Side-chain changes in an antibody Fv modelled against a Haloarcula cupin

An acidic protein surface poses a chemical problem: its carboxylates are well hydrated, and a binder that covers them must replace the hydrogen bonds they lose. At this site on a cupin type-2 domain-containing protein from Haloarcula, aspartates share the loops with prolines and small nonpolar residues. All structures and binding effects described here come from computation, and none was measured.

Target: MGYHHFAVDDIEPTPDRPSVQRSISDAAGLDNAAVNVYEVAPGDDIPLAYHYHDDQEELFYVLSGTLAVETPEGTYEVDENEVFVVEPDSPQRAHNPESATESVKTIVIGAPAVDDVHPYDPE

Starting Fv: VH: QVQLLQSGAELVRPGSSVKISCKASGYGSTNAQIHWVKQRPGQGLEWIGQILIYNGKTHYNGNFRDKATLTADKSSSTAYMHLSSLTSEDSAVYFCARRYKQSLQLRYWGQGTLVTVSA VL: DIQMTQSPASLSVSVGETVTITCRASENIYKYLIWYQQKQGKSPQLLVYAAKYLADGVPSRFSGSGSGTQYSLKINSLQSEDFGSYYCQHLVRIPPTFGAGTKLEIK

Structure prediction before any mutation:
């Protein structure tokens, strides 16, 4: 049994990432889901590469700004208070275009919390 | 903190086999993807393959498909590499490495396991 | 497989000099390039990711650059602790191959 309460802004940013990631799941020691808050400046990606997962489902809930999600089927624009869900085996590149005038803030949930990510070659 | 601890050095004869372990600890270790890298004395790094501890799914460099077999034990967060039909070409330091929080770069590395194949 | 051609293979330099190490991919790797530093007898350590971003704790005298198939690692004002081997790696697809390495020796 355990309860956790903290401000997201008090979580140290994850090192070695271009966008600012603060991991709620790491801070709380959660095992079943990866839960992260990202701040993504114009021109930056979530994550670093165009990728897919074997088993993990991903959900992006946009808190502010507009998130661009590139897929083999086309690009989606995910506005504030909208959700984008990625099934396993579905390549995507979530990013904030260089043409954007503001940063994107989004919650990204991945379940199960497995490191099953693979790079995708768009060619 | 994330750590990878490898089994100790091995001195083995040609034609035999060896099994190297890599125990992961710290955040995400039960769900980690473990990569294996070979380094012959005085030479560069060669990527061997990867295994997801969670479900045992593997991917191999084609050059190692008939040499290396990767397995994992989820309950102990341990990845294993079995090297078969050993020759002097297999004498090397073998590293395990993992990514951190679904990044693609190998952020954490084990200390290495020296395998020496000698008659 | 994507071939990574790294040059020079070795370099002997003095403390305080500026060095540049290059890495050429046989096809576009879209800036998914990593640099590692490996000191004698040690495990490799992450140095640069996504072609230009420094890993946590890496001194600002290091910088990465490049795009497409051409990438570089630059070390300004070399320090004695910088000697060792440097490897590039692409992350575009399996196998994520390494360059052959650059051995940096201090004169």
């Amino acid at each position: 049994m355990g309860y956790h309460h903290f401000a997201v802004d008090d979580i140290e940013p994850t090192p070695d990432r271009p966008s600012v990631q603060r991991s709620i799941s790491d801070a709380a020691g959660l095992d079943n889901a990866a839960v992260n808050v990202y701040e993504v400046a114009p021109g930056d990606d979530i994550p670093l590469a165009y990728h897919y997962h074997d088993d993990q489902e991903e959900l992006f809930y946009v808190l502010s700004g507009t998130l661009a999600v590139e897929t083999p089927e086309g690009t989606y624009e995910v506005d504030e208070n909208e959700v984008f869900v990625v099934e396993p085996d579905s390549p995507q590149r979530a990013h904030n275009p260089e043409s954007a005038t503001e940063s994107v803030k989004t919650i990204v949930i991945g379940a199960p919390a497995v490191d099953d990510v693979h790079p995708y070659d768009p060619e | 903190q994330v750590q990878l601890l490898q089994s100790g050095a091995e001195l083995v004869r040609p034609g035999s086999s060896v099994k190297i372990s890599c125990k992961a600890s710290g955040y995400g270790s039960t769900n980690a993807q473990i990569h294996w890298v070979k380094q012959r004395p005085g030479q560069g790094l060669e990527w061997i393959g990867q295994i997801l501890i969670y479900n045992g799914k593997t991917h191999y460099n084609g050059n190692f498909r008939d040499k290396a077999t990767l397995t994992a034990d989820k309950s102990s967060s341990t990845a294993y590499m079995h090297l078969s039909s050993l020759t002097s070409e297999d004498s090397a330091v073998y590293f395990c490495a993992r990514r951190y929080k679904q990044s693609l770069q190998l952020r954490y590395w084990g200390q290495g396991t020296l395998v020496t194949v000698s008659a | 497989d994507i071939q990574m051609t790294q040059s020079p293979a070795s370099l002997s330099v003095s403390v305080g000099e500026t060095v540049t190490i290059t890495c050429r991919a046989s096809e576009n790797i879209y800036k998914y390039l990593i640099w590692y530093q490996q000191k004698q007898g040690k495990s490799p350590q992450l140095l640069v990711y996504a072609a230009k971003y420094l890993a946590d704790g890496v001194p600002s005298r290091f910088s990465g650059s490049g795009s497409g198939t051409q990438y570089s690692l630059k070390i300004n004002s070399l320090q004695s602790e910088d000697f060792g081997s440097y490897y590039c790696q692409h992350l575009v697809r399996i196998p994520p191959t390494f360059g052959a390495g650059t051995k940096l020796e201090i004169k």

The prefixes H: and L: mark the antibody's heavy and light chains, and unprefixed residues belong to the target. Numbering is sequential along each chain. Each step is compared with the baseline, the best design up to that point.

Step 1, H:Y27L/H:K57Y/L:Y32H, is predicted to impair binding. In the baseline, H:Tyr27 hydrogen-bonds to Ser25 and rests against Asp26, H:Lys57 forms a salt bridge with Asp54, and L:Tyr32 touches Leu48 and Ala49 while bonding to the Tyr50 backbone. The variant cannot be placed reliably on the target, so its contacts are unknown and no single mutation can be blamed.

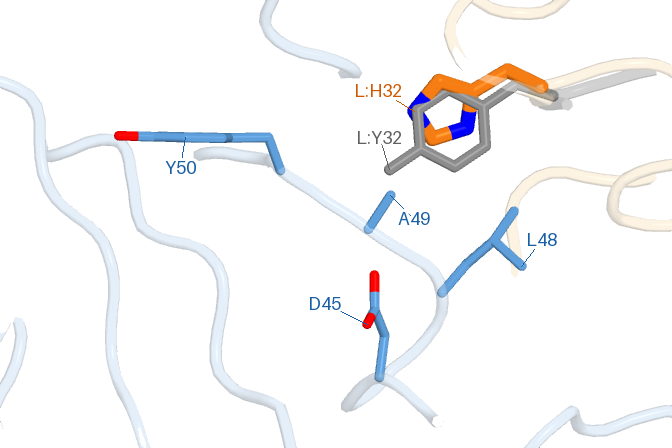
L:Y32H beside Leu48, Ala49 and Tyr50, with the old side chain gray, the new one orange and target residues blue. Here and below, any dashes link polar atoms that lie close in one sampled model; only those that persist from model to model count as bonds in the text.

In step 2, H:L104V/L:Y32K, predicted binding is greatly reduced. H:Leu104, in CDR-H3, lies against Ala49, Val117 and Pro119. Valine has less reach, and lysine puts a charge where L:Tyr32 meets nonpolar side chains. Either could be costly, but no dependable model of the complex emerges.

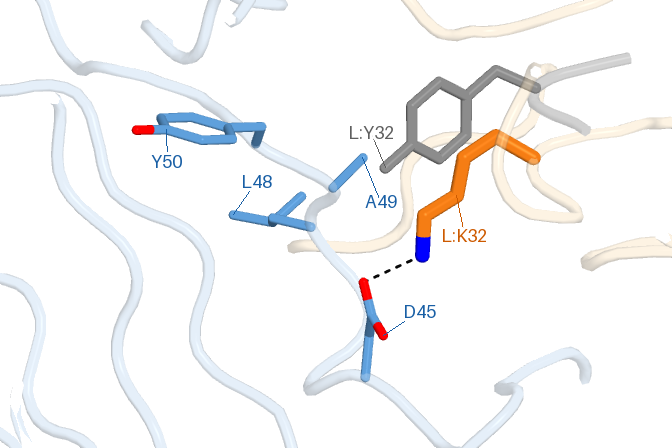
L:Y32K with Leu48, Ala49 and Tyr50.

Step 3 introduces H:N55L/L:V92T and sharply reduces predicted binding. H:Asn55 only grazes Asp55, while L:Val92 in CDR-L3 rests against Asp121. The variant's placement is again uncertain, and these modest contacts do not explain so large an effect.

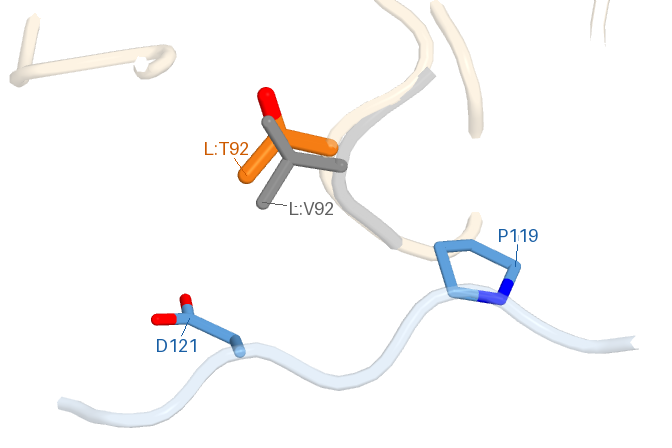
L:V92T near Pro119 and Asp121.

With L:Y30V/L:I94N in step 4, predicted binding is essentially unchanged. Valine gives up the contact of L:Tyr30 with Pro122, and neither residue at L:94 consistently reaches the target. The H:Tyr27 bond to Ser25 and the L:Leu46 contact with Asp16 also disappear, suggesting that these interactions are dispensable here. The starting design remains the baseline.

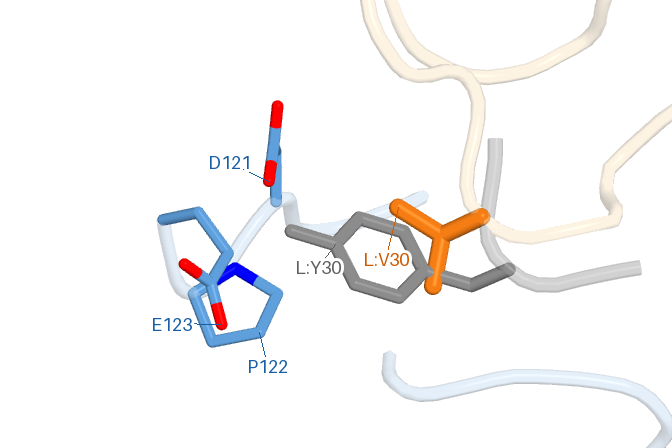
L:Y30V near Asp121, Pro122 and Glu123.

Step 5, H:K101L, improves predicted binding. The CDR-H3 lysine forms a salt bridge with Asp26 and hydrogen bonds with Thr14 and, through its backbone, Arg17. Leucine instead settles against Ala113, Val114 and Asp115. Elsewhere, H:Tyr54 gains contact with Pro112, and L:Glu27 no longer sits near the like-charged Asp121. Burying leucine on this partly nonpolar loop may be worth more than a salt bridge that competes with water. The mutation is carried forward.

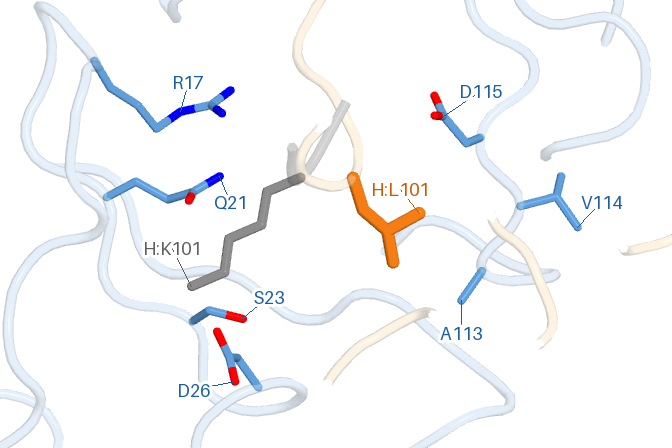
H:K101L with Arg17, Asp26, Ala113, Val114 and Asp115.

Step 6, H:L101P/H:Q105G, is predicted to impair binding severely. Proline makes a backbone hydrogen bond with Arg17 but abandons the leucine's contacts with Ala113, Val114 and Asp115. Glycine removes the bond from H:Gln105 to the Asp16 backbone. Both residues also alter backbone flexibility, so a disturbed CDR-H3 may add to the loss.

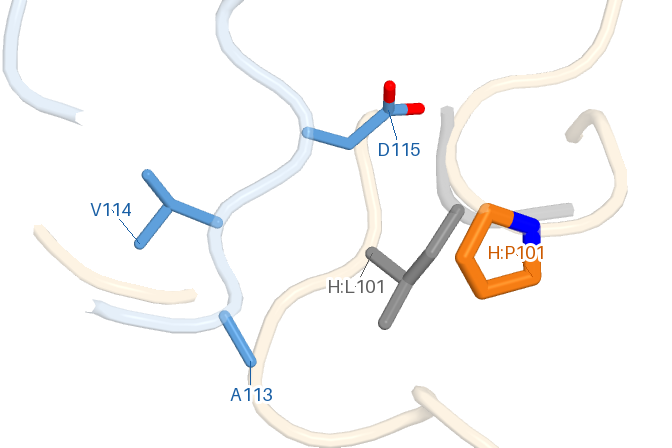
H:L101P with Ala113, Val114 and Asp115.

In step 7, H:L52Y/H:L101I, predicted binding falls steeply. Both baseline leucines touch Asp115. A bulky tyrosine or an isoleucine branched close to the backbone might fit poorly there, but without a reliable model of the complex this remains conjecture.

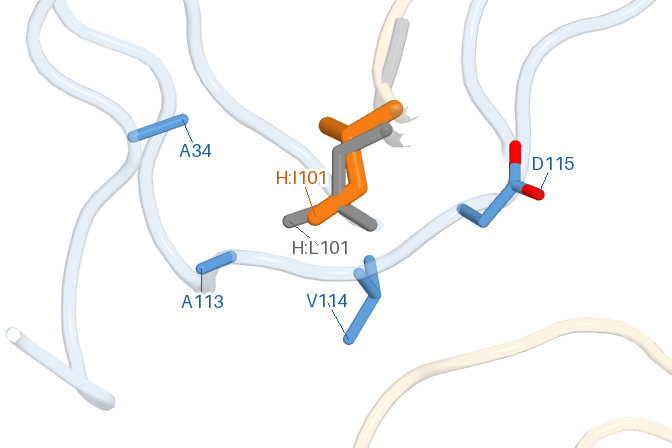
H:L101I with Ala34, Ala113, Val114 and Asp115.

Predicted binding is improved by step 8, H:Q102N/L:Y32F. The shorter amide at H:102 keeps hydrogen bonds to Gln56 and, through its backbone, Arg17, but loses one to Asn36. L:Phe32 cannot bond to the Tyr50 backbone, yet it retains contact with Pro119 and also meets Ala49. The ring therefore seems more useful than the hydroxyl, although the two mutations are not tested separately. Both enter the baseline.

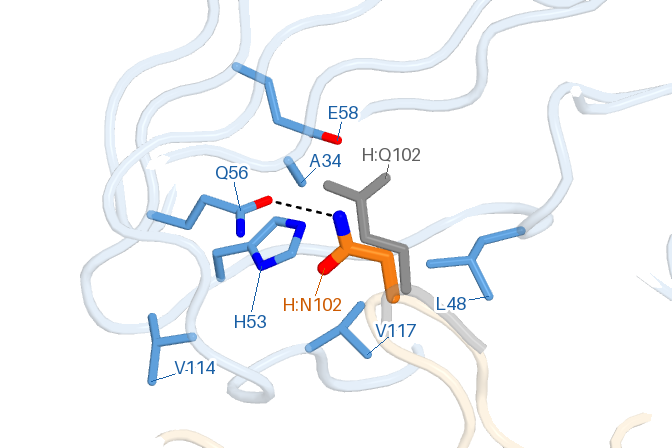
H:Q102N with His53, Gln56, Val114 and Val117.

Step 9, H:N102D/L:Y49R, greatly reduces predicted binding. Aspartate loses the bond to Gln56 and brings a negative charge to an acidic surface. Arginine at framework position L:49 preserves the tyrosine's bonds to the Asp16 and Arg17 backbones but not its contact with Pro18. L:Tyr53 also leaves Pro18, and H:Leu104 and L:Phe32 lose Val117 and Pro119, respectively. Unsuitable charge and looser packing may both contribute.

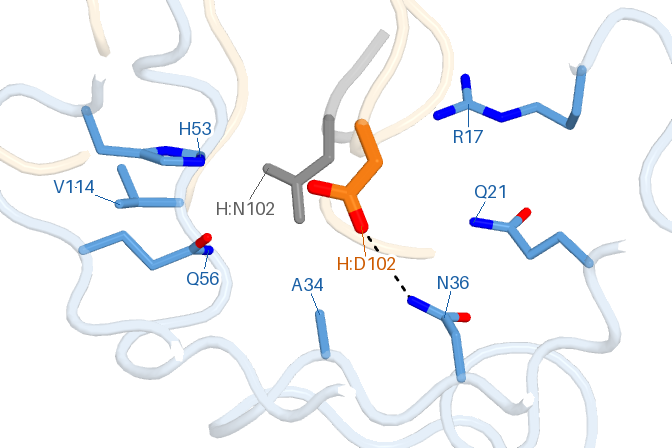
H:N102D with Arg17, Asn36, His53 and Gln56.

Step 10, H:G56D, leaves predicted binding about the same. Neither residue at this CDR-H2 position makes lasting contact with the target, so the added charge probably stays in solvent. H:Asn31 loses a bond to the Asp31 backbone, and the mutation is not retained.

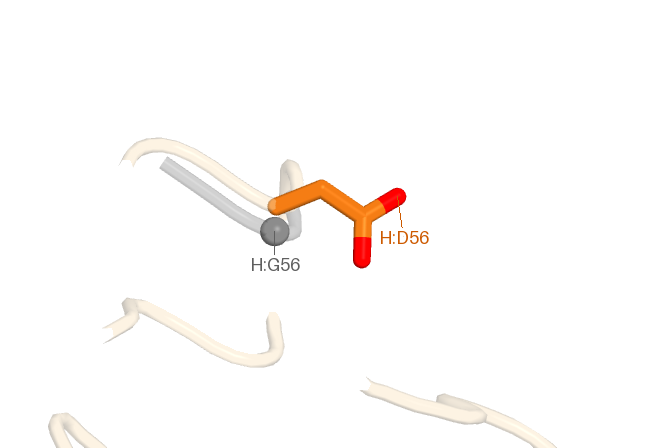
H:G56D, with no target residue close enough to be drawn.

Step 11, H:Q33R/L:Y30L/L:V92F, is predicted to improve binding. Arginine in CDR-H1 still touches Asp115 and bonds to its backbone. Its charge plausibly suits the acidic loop, though no salt bridge appears. L:Leu30 stays against Asp121 without the tyrosine's hydrogen bond, and L:Phe92 rests on Pro119, which valine only brushes. H:Asn102 trades its Gln56 bond for contact with His53 and Val117, and the H:Lys57 salt bridge lapses. All three mutations are kept, with their individual contributions unresolved.

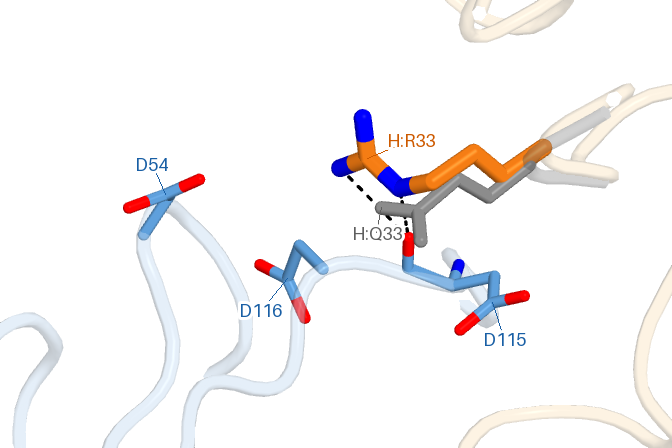
H:Q33R with Asp54, Asp115 and Asp116.

In step 12, H:R99S/H:S103N, predicted binding improves. Serine replaces the H:Arg99 salt bridge to Asp115 with a hydrogen bond. Whereas H:Ser103 hardly reaches Arg17, asparagine lies against it and bonds to both Arg17 and the Pro15 backbone. H:Arg33 gains a bond to the Val117 backbone, and H:Lys57 regains Asp54, although H:Leu101 loses Val114. The new bonds may outweigh the lost ion pair, and removing one arginine may make room for the other. The pair joins the baseline.

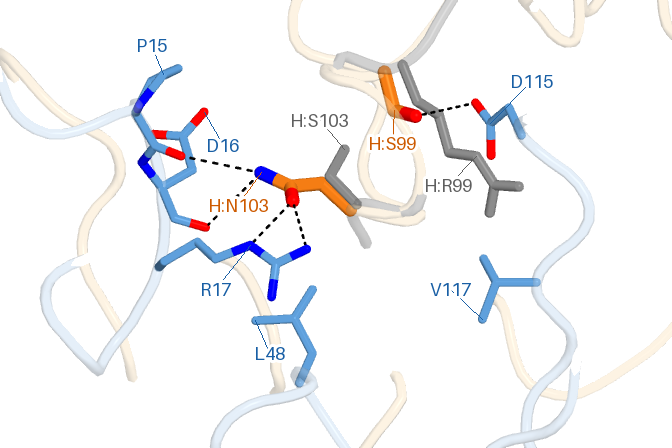
H:S103N and H:R99S with Pro15, Arg17, Asp115 and Val117.

Step 13, H:N103P/L:Y49I/L:D56N, strongly impairs predicted binding. Proline gives up the asparagine's bonds to Pro15 and Arg17 and touches Val117 instead. L:Ile49 meets Asp16 and Leu48 but loses Arg17 and Pro18. L:Asn56 removes a charge repulsion with Asp16, but the hydrogen bonds to that residue go too. Together, the mutations appear to loosen the hold on the Pro15–Pro18 segment.

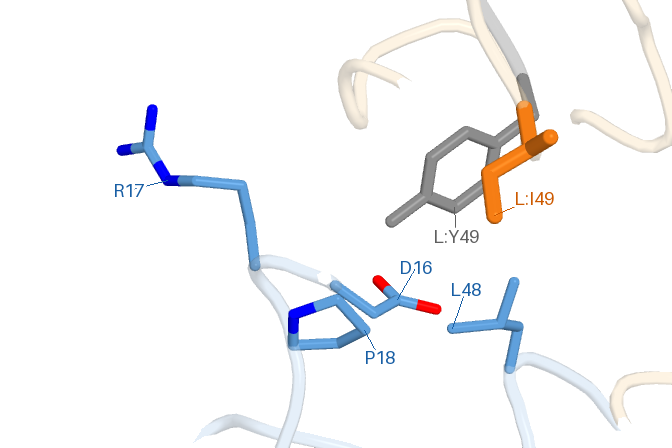
L:Y49I with Asp16, Arg17, Pro18 and Leu48.

With H:Y108W in step 14, predicted binding is greatly reduced. The tyrosine only skims Pro15, and tryptophan makes no persistent target contact, so direct interactions do not explain the result. H:Tyr100 loses Pro15, and H:Asn102 exchanges contacts with Val114 and Asp115 for a bond to Gln56, suggesting that the larger ring shifts CDR-H3.

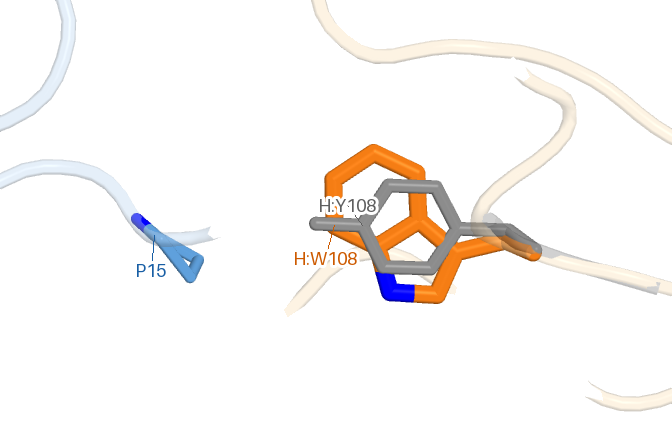
H:Y108W near Pro15.

The best design is the step 12 variant, which carries H:Q33R/H:R99S/H:K101L/H:Q102N/H:S103N/L:Y30L/L:Y32F/L:V92F. Its interface is modelled with confidence, and its predicted binding is greatly improved over the start.

Final Fv: VH: QVQLLQSGAELVRPGSSVKISCKASGYGSTNARIHWVKQRPGQGLEWIGQILIYNGKTHYNGNFRDKATLTADKSSSTAYMHLSSLTSEDSAVYFCARSYLNNLQLRYWGQGTLVTVSA VL: DIQMTQSPASLSVSVGETVTITCRASENILKFLIWYQQKQGKSPQLLVYAAKYLADGVPSRFSGSGSGTQYSLKINSLQSEDFGSYYCQHLFRIPPTFGAGTKLEIK

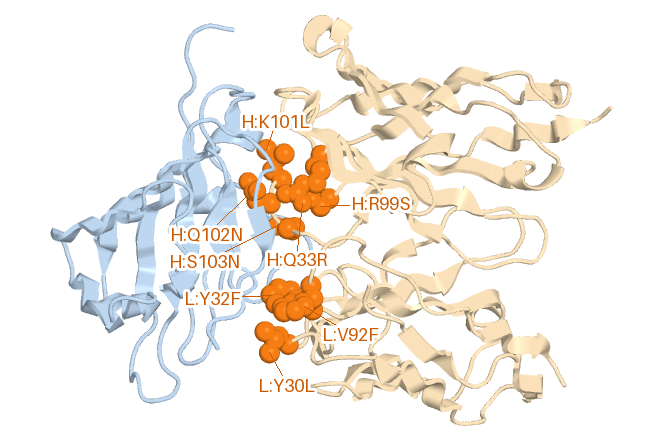
The final complex, with the target pale blue, the binder pale orange and side chains that differ from the start as orange spheres.

The predictions favor a binder that holds two target segments, Thr14–Pro18 and Pro112–Asp121. The first suits hydrogen-bonding side chains at H:Asn103 and H:Gln105, a positive charge at H:Arg107 opposite Asp16, and aromatic rings at H:Tyr100, L:Tyr49 and L:Tyr53 against its prolines. The second suits donors at H:Arg33, H:Ser99 and H:Asn102, which engage Asp115 and the surrounding backbone. It also suits packing by H:Leu52, H:Tyr54, H:Leu101, H:Leu104 and L:Phe32, with L:Leu30 and L:Phe92 ending up against Asp121. Despite the target's acidity, not every salt bridge needs preserving, and leucine is favored over lysine at H:101.

Tryptophan at H:108 is disfavored on its own. On the weaker evidence of combined mutations, the predictions also argue against proline at H:101 or H:103, a carboxylate at H:102, histidine or lysine at L:32, and replacing the tyrosine at L:49.